The starting design is a nanobody modelled against holo-ACP synthase from Mycoplasmatota. All structures and binding effects described here come from computation, and none has been measured.

The target sequence: MIGIDITKLSRFKNKTDAFLKKVLHPNELVLYNQLNNDEKIKFLATRWVIKEAIFKANNQKSSFSKLNIVKNKLKYWLIDNNEIIDHRFQISTSNDGDFVVAVVYLIDRR

The starting nanobody: QVQLVESGGGLVQAGGSLRLSCAASGSIASIDYLGWYRQAPGKQRELVAAIISEDKTAYADSVKGRFTLSRDNAKNTVYLQMNSLKPEDTAVYYCNVVEEEAYWGQGTQVTVSS

Predicted structure:
């Protein structure tokens, strides 16, 4: 199953703390808070678009703040409640100018 | 596969210091996400400090200014210097690296007495 989403970085300027807490996992918020303003916008937009793509791929309602996305080099991973990588979710992103896109491939075994 | 071993925990009085070490069984030089987590009794495991990139480190608000994360790639070791310790810092501290898998150590107990 495949989910895709695209967004504009500019949509994520000047977001409230309430919005951040609804979108970001507590561990993601720790990382976010250390970033400069431009990095904050890109971080938030990228996490948003990944989580939208995850929702579209698994077609299950999940609170975005419960999804913990970690980046290592150019790769993104979903960390589950046991603090391990959920390899069922394969995540890829790309950005150009003001746009960021995420594609999520869900390896689902019903 | 990477194995991680934490050390340096123990009992310390409030206001004291400890230095935690995390020795890795393999090279960590190419790993961008390294960090320390902690878990207090009855609480969820929480991020304390993480290296996000070669020269950027994130800290939880509760430890900012008191804790310093560093690494020594030649020794394949990650450190957490903990100063001005408080009783609320009492927890099991875990080292973590993320590569194609998430690797965890066994944890080291830190107990801060008042």
């Amino acid at each position: 199953m495949i989910g895709i989403d695209i967004t504009k970085l500019s949509r994520f300027k000047n977001k409230t703390d309430a919005f951040l807490k609804k979108v970001l996992h507590p561990n993601e918020l720790v990382l976010y808070n250390q970033l400069n303003n431009d990095e904050k916008i890109k971080f938030l937009a990228t996490r948003w678009v990944i989580k939208e793509a995850i929702f579209k791929a698994n077609n299950q309602k999940s609170s975005f703040s419960k999804l913990n996305i970690v980046k290592n080099k150019l790769k993104y991973w979903l960390i589950d409640n046991n603090e391990i990588i959920d390899h069922r979710f394969q995540i890829s992103t790309s950005n150009d100018g003001d746009f960021v896109v995420a594609v999520v491939y869900l390896i689902d075994r019903r | 596969q990477v194995q991680l071993v934490e050390s340096g925990g123990g009992l310390v009085q409030a206001g004291g210091s400890l230095r935690l070490s995390c020795a890795a069984s393999g090279s960590i030089a190419s790993i961008d996400y390294l960090g320390w987590y902690r878990q207090a009794p009855g609480k969820q495991r929480e991020l304390v400090a993480a290296i996000i990139s070669e020269d950027k480190t994130a800290y939880a608000d509760s430890v900012k200014g008191r804790f310093t994360l560093s690494r020594d790639n030649a020794k394949n070791t990650v450190y957490l210097q903990m100063n001005s310790l408080k009783p609320e810092d009492t927890a099991v501290y875990y080292c973590n690296v993320v590569e194609e898998e998430a690797y965890w150590g066994q944890g080291t107990q830190v107990t801060v007495s008042s």

Residues are numbered sequentially along each chain, without an antibody numbering scheme. The binder's CDR2 and framework Leu47 lie against a helical face of the target that includes Asn27, Val30, Leu31 and Gln34, and the binder's Lys56 pairs with target Glu39. CDR1 and CDR3 meet the target's strands and loops around Val70, Asn72, Lys73, Trp77 and His87, while framework Trp104 rests on target Glu83.

What does V98Y do to predicted affinity? The binder's Val98, in CDR3, touches target Val70 and makes a backbone hydrogen bond to target Asn72.

It raises it, and this mutant becomes the running best. Tyr98 keeps those contacts and also reaches target Ile79 and Ile85, although the binder's Tyr33 loses hold of target Val70 and Asn72. The ring probably covers a hydrophobic patch that valine is too short to span.

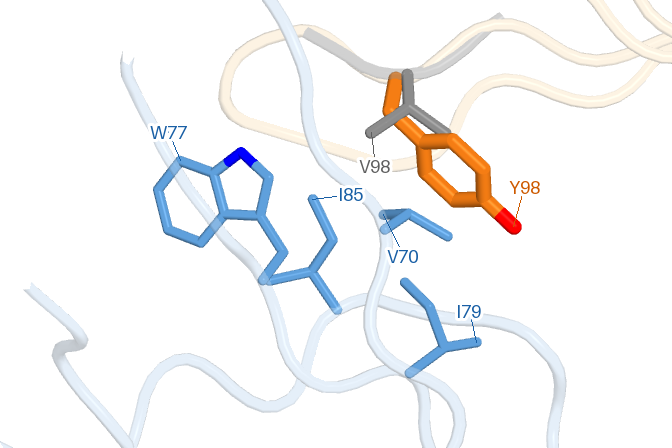
V98Y beside target Val70, Trp77, Ile79 and Ile85, with the old side chain in gray, the new one in orange and target residues in blue. Each close-up shows one of several predicted models, with close polar atoms joined by dashes; a bond that most other predictions lack is treated as absent in the text.

Is binding diminished in the Y33M/E100G mutant? Tyr33 in CDR1 now leans on target Leu31, and the backbone of Glu100 in CDR3 bonds to target His87.

No, it is predicted to be enhanced, and both changes are kept. Met33 stays on target Leu31, while the Gly100 backbone bonds to target Asn72. The binder's Glu99 gains a salt bridge with target Lys73, Tyr98 settles against target Asn72, and Arg45 meets target Glu83. Glycine may let the loop reseat itself, but the credit cannot be divided between the changes.

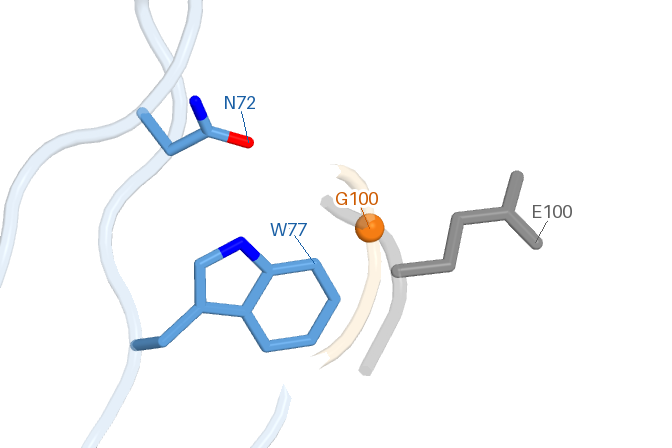
E100G with target Asn72 and Trp77.

Should I worry that Y98K might wreck binding? The binder's Tyr98 lies against target Val70, Asn72, Ile79 and Ile85.

Yes, binding is predicted to worsen greatly, and the change is dropped. The mutant has no reliable modelled position on the target. A flexible, charged lysine is presumably a poor substitute for a ring on this largely nonpolar surface.

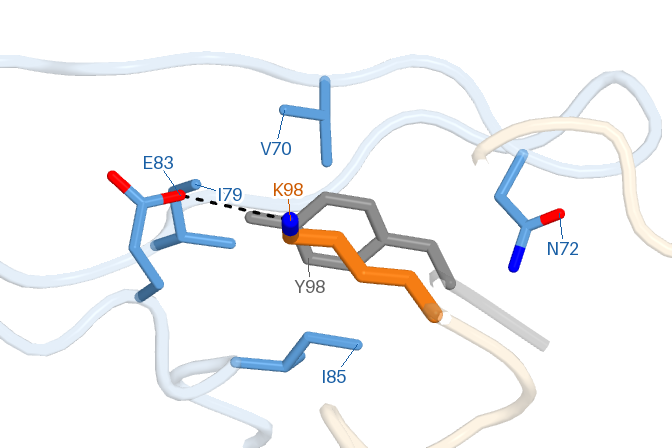
Y98K among target Val70, Asn72, Ile79, Glu83 and Ile85.

Would swapping the running best for S30K/E99D improve our hit? Ser30 in CDR1 only grazes target Lys73, with which the binder's Glu99 forms a salt bridge.

No, the prediction is a setback, so neither change stays. Asp99 preserves the salt bridge, and Lys30 finds no lasting partner. A positive charge near target Lys73, or the shorter acid's tighter reach, could be responsible, but the contacts do not settle it.

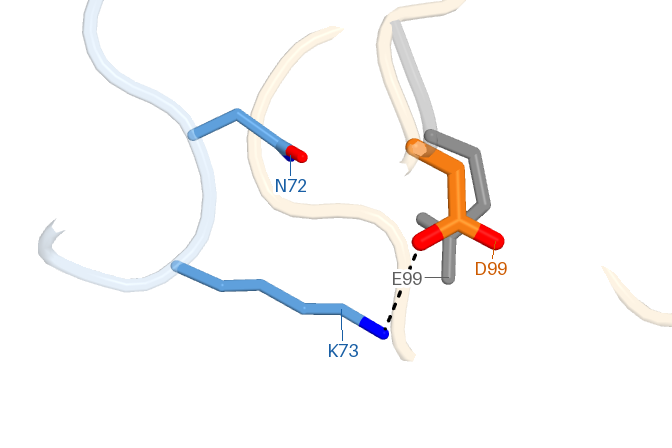
E99D with target Asn72 and Lys73.

How does D32H/A102D affect affinity? Asp32 in CDR1 hydrogen-bonds to the backbone of target Lys73, and Ala102 in CDR3 brushes target Glu83, Ile84 and Ile85.

It lowers the predicted affinity sharply, and the pair is discarded. The mutant cannot be placed with confidence. It removes an acid beside a target lysine and adds one near a target glutamate, and either might be costly.

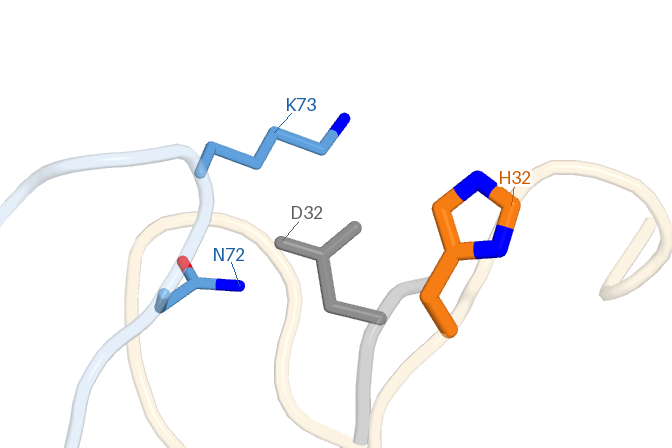
D32H, overlaid on the earlier design's pose, with target Asn72 and Lys73.

Does A58M/Y98H/E101G weaken binding? Ala58 in CDR2 nestles against target Val30, Leu31 and Gln34, Tyr98 covers the patch around target Ile79, and Glu101 in CDR3 hydrogen-bonds to target His87.

Yes, severely in the prediction, and the running best stands. No dependable binding arrangement emerges. Methionine may crowd the helix, histidine is smaller and more polar than tyrosine, and glycine removes a hydrogen-bonding side chain, so the loss cannot be pinned on any one.

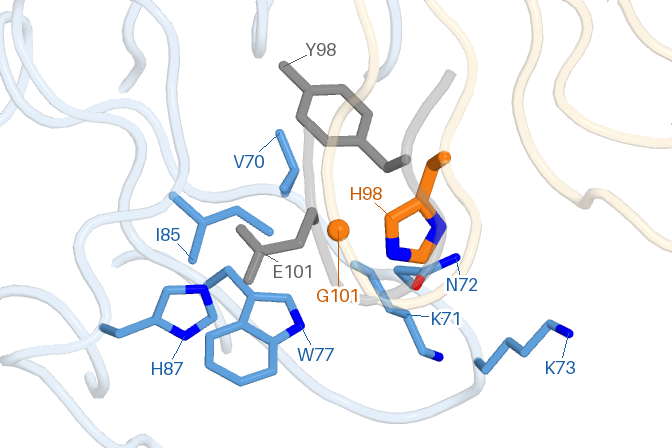
Y98H and E101G, overlaid on the earlier design's pose, with target Val70, Lys71, Asn72, Lys73, Trp77, Ile85 and His87.

Is there reason to fear I52Y/Y98A? Ile52 in CDR2 skims target Leu31 and Gln34, while Tyr98 rests on target Val70, Asn72, Ile79 and Ile85.

Yes, binding is expected to be far poorer, and both changes are set aside. Where this mutant would sit is uncertain. Alanine probably leaves the hydrophobic patch bare, although the new ring at position 52 may also contribute.

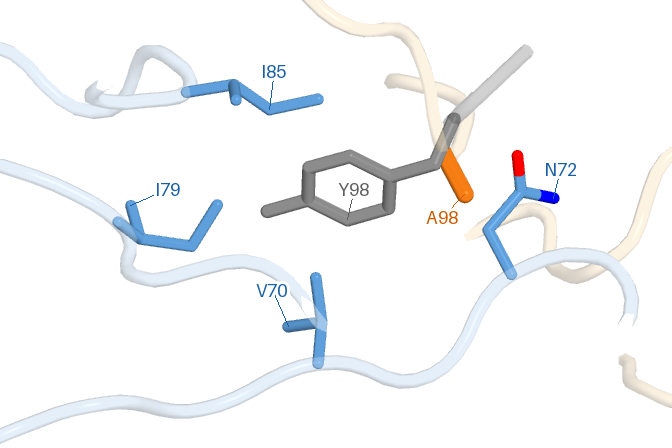
Y98A, overlaid on the earlier design's pose, with target Val70, Asn72, Ile79 and Ile85.

Would Y98V make a better hit than the running best? It restores the binder's original residue where tyrosine spans target Val70, Ile79 and Ile85 and touches target Asn72.

No, it is a large predicted setback, and tyrosine stays. Val98 holds on only to target Asn72. The binder's Met33 also leaves target Leu31, and Gly100 loses its bond to target Asn72, suggesting that the ring helps seat its neighbours.

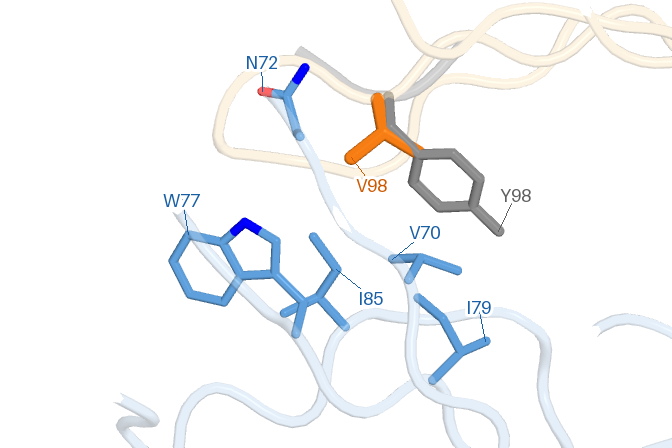
Y98V with target Val70, Asn72, Trp77, Ile79 and Ile85.

What happens to affinity with Y98M, which puts a long, flexible side chain where the binder's ring meets target Val70, Asn72, Ile79 and Ile85?

The computed affinity falls, and the change is not kept. Met98 retains target Asn72 and Ile85 but misses Val70 and Ile79, and the binder's Asp32 loses its bond to the target's Lys73 backbone. Methionine seems to replace only part of the ring's broad surface.

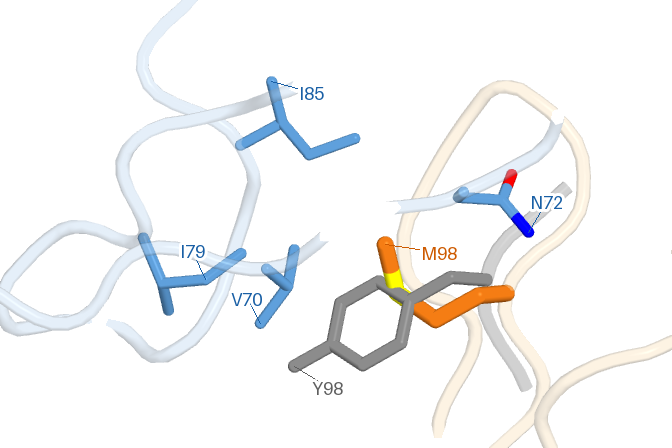
Y98M with target Val70, Asn72, Ile79 and Ile85.

Is binding reduced by E99V, which replaces the binder's salt-bridge partner for target Lys73?

Yes, it is predicted to diminish, so Glu99 remains. Val99 makes only glancing contact with target Asn72, and neighbouring Gly100 loses its backbone bond to that residue. This polar spot probably suits a side chain capable of polar interactions.

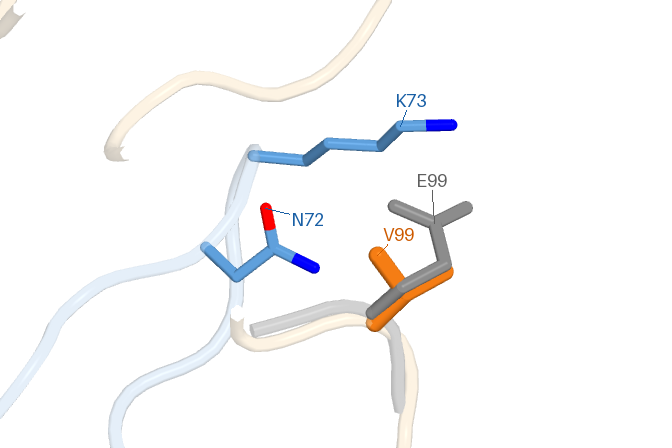
E99V with target Asn72 and Lys73.

Should Y98L concern me? Leucine takes over from the binder's tyrosine against target Val70, Asn72, Ile79 and Ile85.

Yes, modelled binding is much worse, and the running best is unchanged. Leu98 keeps the backbone bond to target Asn72 and all the packing except that with Ile79. Hydrophobicity alone appears insufficient, though the contacts do not explain why leucine fares worse than methionine.

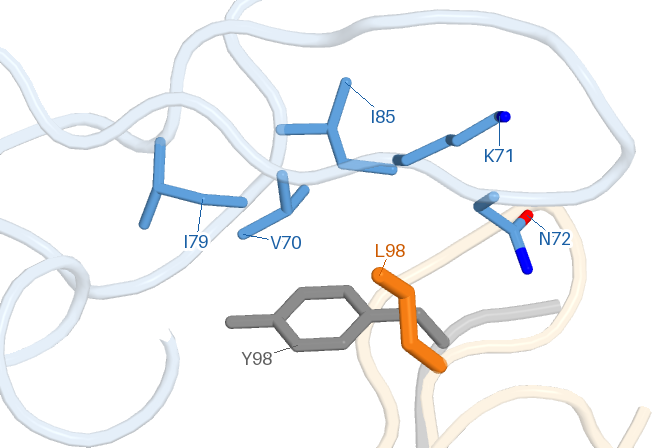
Y98L with target Val70, Lys71, Asn72, Ile79 and Ile85.

Would moving to A50F improve the hit? Ala50 in CDR2 makes only faint contact with target Leu31.

No, it is predicted to be a major step back, and alanine is retained. The model finds no convincing placement for the mutant. A light contact need not mean spare room, and the rigid ring may collide with the target helix or with the binder's own side chains.

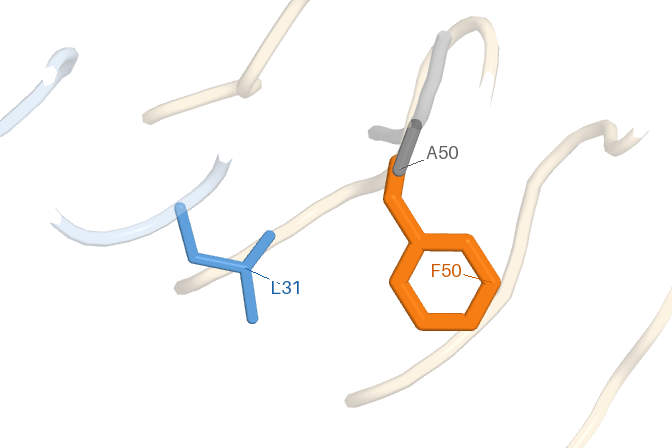
A50F beside target Leu31.

What does I52M do to affinity? The binder's Ile52 sits at the edge of contact with target Leu31 and Gln34.

It raises the predicted affinity, giving a new running best. Met52 packs against both target residues. Its longer, unbranched side chain can probably bend to the helix surface and close a gap that isoleucine leaves.

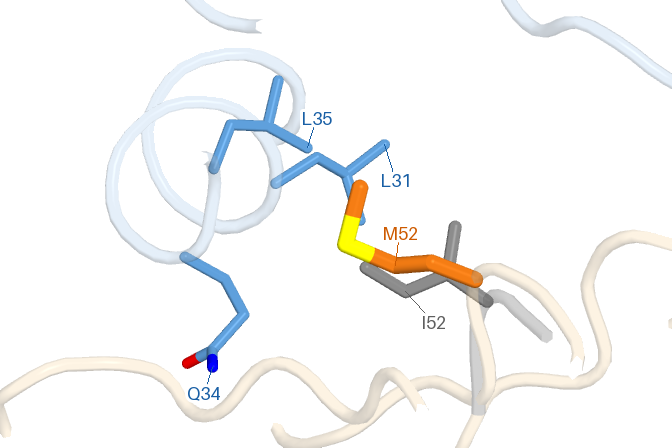
I52M with target Leu31, Gln34 and Leu35.

Is binding weaker in the S30T/Y98N mutant? The binder's Ser30 brushes target Lys73, and Tyr98 covers target Val70, Ile79 and Ile85 while its backbone bonds to target Asn72.

Yes, much weaker by prediction, and neither change is adopted. Thr30 is as marginal as serine. Asn98 keeps target Val70 and the backbone bond but loses both isoleucines, and the binder's Met52 slips off target Gln34. The small polar residue at 98 is the likelier cause, given the other replacements there.

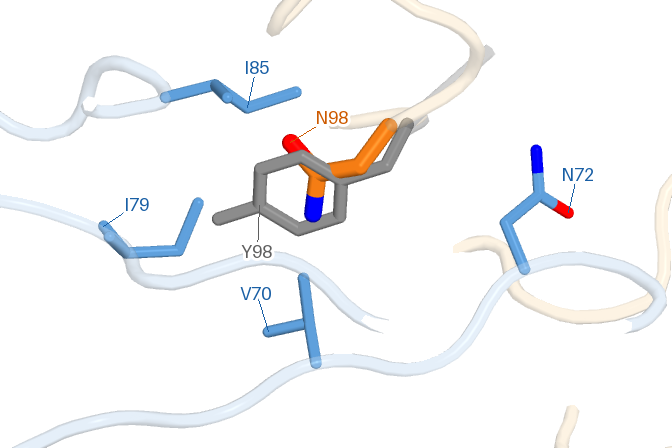
Y98N with target Val70, Asn72, Ile79 and Ile85.

Might D32Y/K56E/G100V ruin binding? The binder's Asp32 lies against target Asn72 and Lys73, Lys56 in CDR2 pairs with target Glu39, and the Gly100 backbone now bonds to target His87.

Yes, a steep decline is predicted, and the mutant is left behind. It has no trustworthy modelled fit. Glu56 would face a like charge, Tyr32 brings bulk to a close polar contact, and Val100 could stiffen the loop, but their effects cannot be separated.

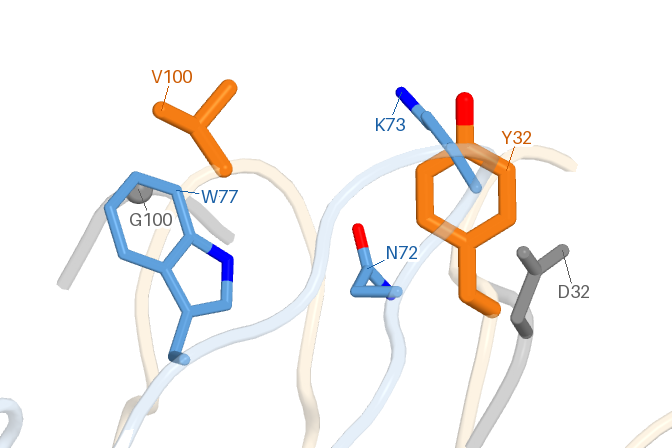
D32Y and G100V, overlaid on the earlier design's pose, with target Asn72, Lys73 and Trp77.

Would I31V/T57A be an upgrade on the running best? Ile31 in CDR1 has no consistent contact with the target, and Thr57 in CDR2 grazes target Gln34.

No, it is a large computed setback, and both are rejected. Val31 still has no partner, and Ala57 actually gains a backbone bond to target Gln34. The contacts do not account for the loss; the trimmed side chains might have supported the binder's own loops.

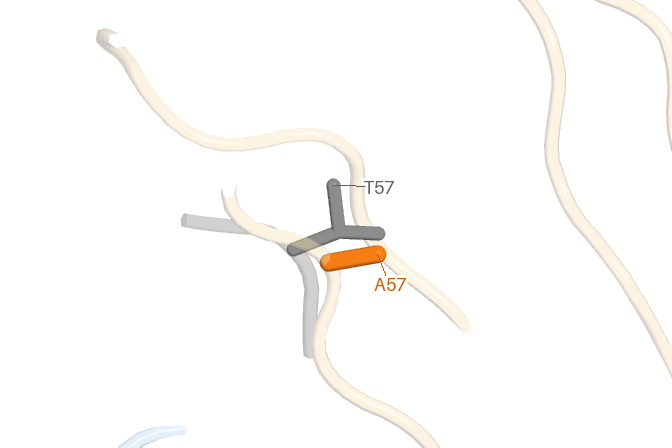
T57A, with no target residue near enough to be drawn.

How does affinity respond to T57V/Y59L/E99N? In CDR2, Thr57 and Tyr59 lightly touch target Gln34 and Val30 respectively, and in CDR3, Glu99 now only skims target Asn72 and Lys73.

It is predicted to rise, and all three changes join the running best. Val57 and Leu59 remain peripheral, while Asn99 hydrogen-bonds to target Asn72. The binder's Asp32 gains a backbone bond to that residue as Tyr98 loses one. The new amide contact is a plausible contributor, though it is not tested alone.

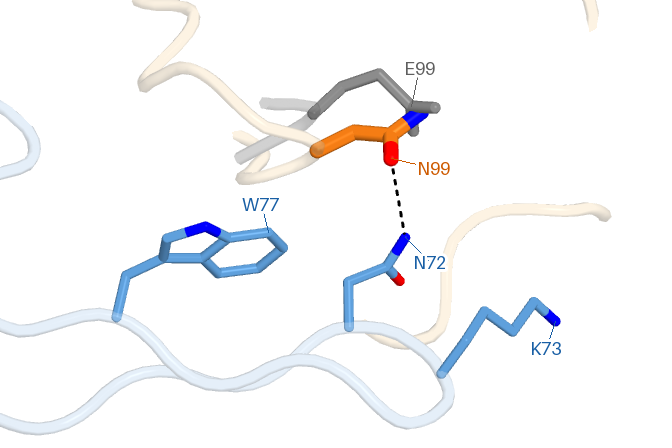
E99N with target Asn72, Lys73 and Trp77.

Is binding diminished by D32N/Y98R? The binder's Asp32 now forms salt bridges with target Lys71 and Lys73 and bonds to target Asn72, while Tyr98 sits on target Val70, Ile79 and Ile85.

Yes, the predicted loss is large, and the running best holds. Asn32 keeps only a faint contact with target Lys73. Arg98 lies on target Val70 and Ile79 and forms a salt bridge with target Glu83, which the binder's Tyr37 also touches, but it gives up target Ile85. The binder's Asn99 and Trp104 lose their hydrogen bonds as well. The new charge pair apparently cannot repay the combined loss of the acid and the ring.

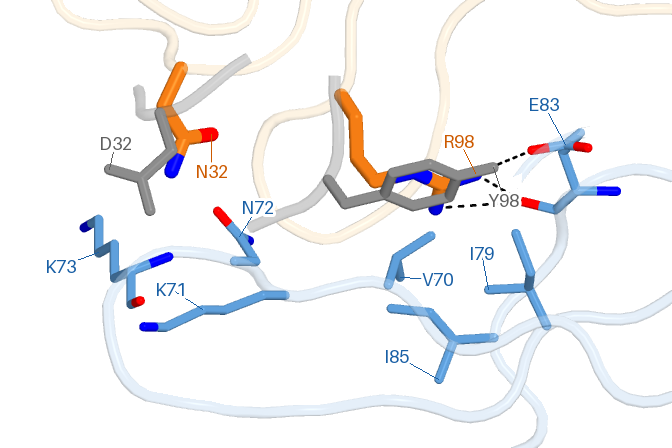
Y98R and D32N with target Val70, Lys71, Asn72, Lys73, Ile79, Glu83 and Ile85.

The best design overall carries Y33M/I52M/T57V/Y59L/V98Y/E99N/E100G. It is predicted to bind far better than the starting nanobody, and its interface is modelled with confidence.

Its sequence: QVQLVESGGGLVQAGGSLRLSCAASGSIASIDMLGWYRQAPGKQRELVAAIMSEDKVALADSVKGRFTLSRDNAKNTVYLQMNSLKPEDTAVYYCNVYNGEAYWGQGTQVTVSS

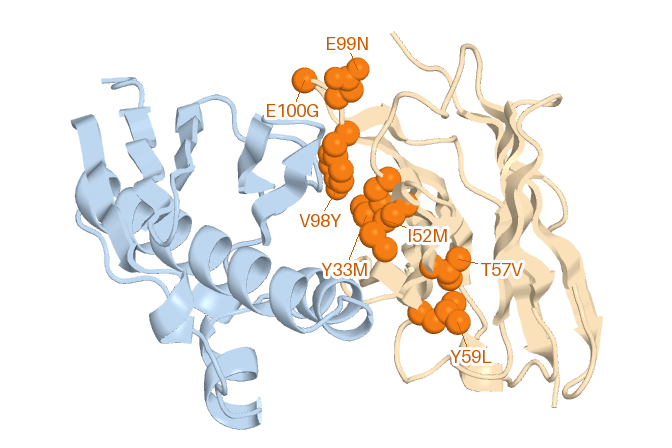
The final complex, with the target in pale blue, the binder in pale orange and the side chains that differ from the start as orange spheres.

So what does this target want from a binder? Above all, the predictions favor tyrosine at binder position 98, spread across target Val70, Ile79 and Ile85. Every mutant that replaces it does worse, including those with other hydrophobic residues. Nearby they favor polar partners: Asp32 for target Lys71 and Lys73, Asn99 for target Asn72, and Glu101 for target His87, with a flexible Gly100 in the loop. The evidence for these particular residues comes from combined changes and is less direct.

On the target's helical face, the predictions favor nonpolar side chains of modest bulk, with the binder's Met33, Leu47 and Ala58 gathered around target Leu31. Methionine at 52 helps when introduced, although its packing is not evident in the final model. The binder's Lys56 pairs with target Glu39, and framework Arg45 and Trp104 rest on target Glu83. The models argue against a bulky ring at binder position 50, valine at 99 and, more tentatively, giving up the acid at 32 or trimming positions 31 and 57 together.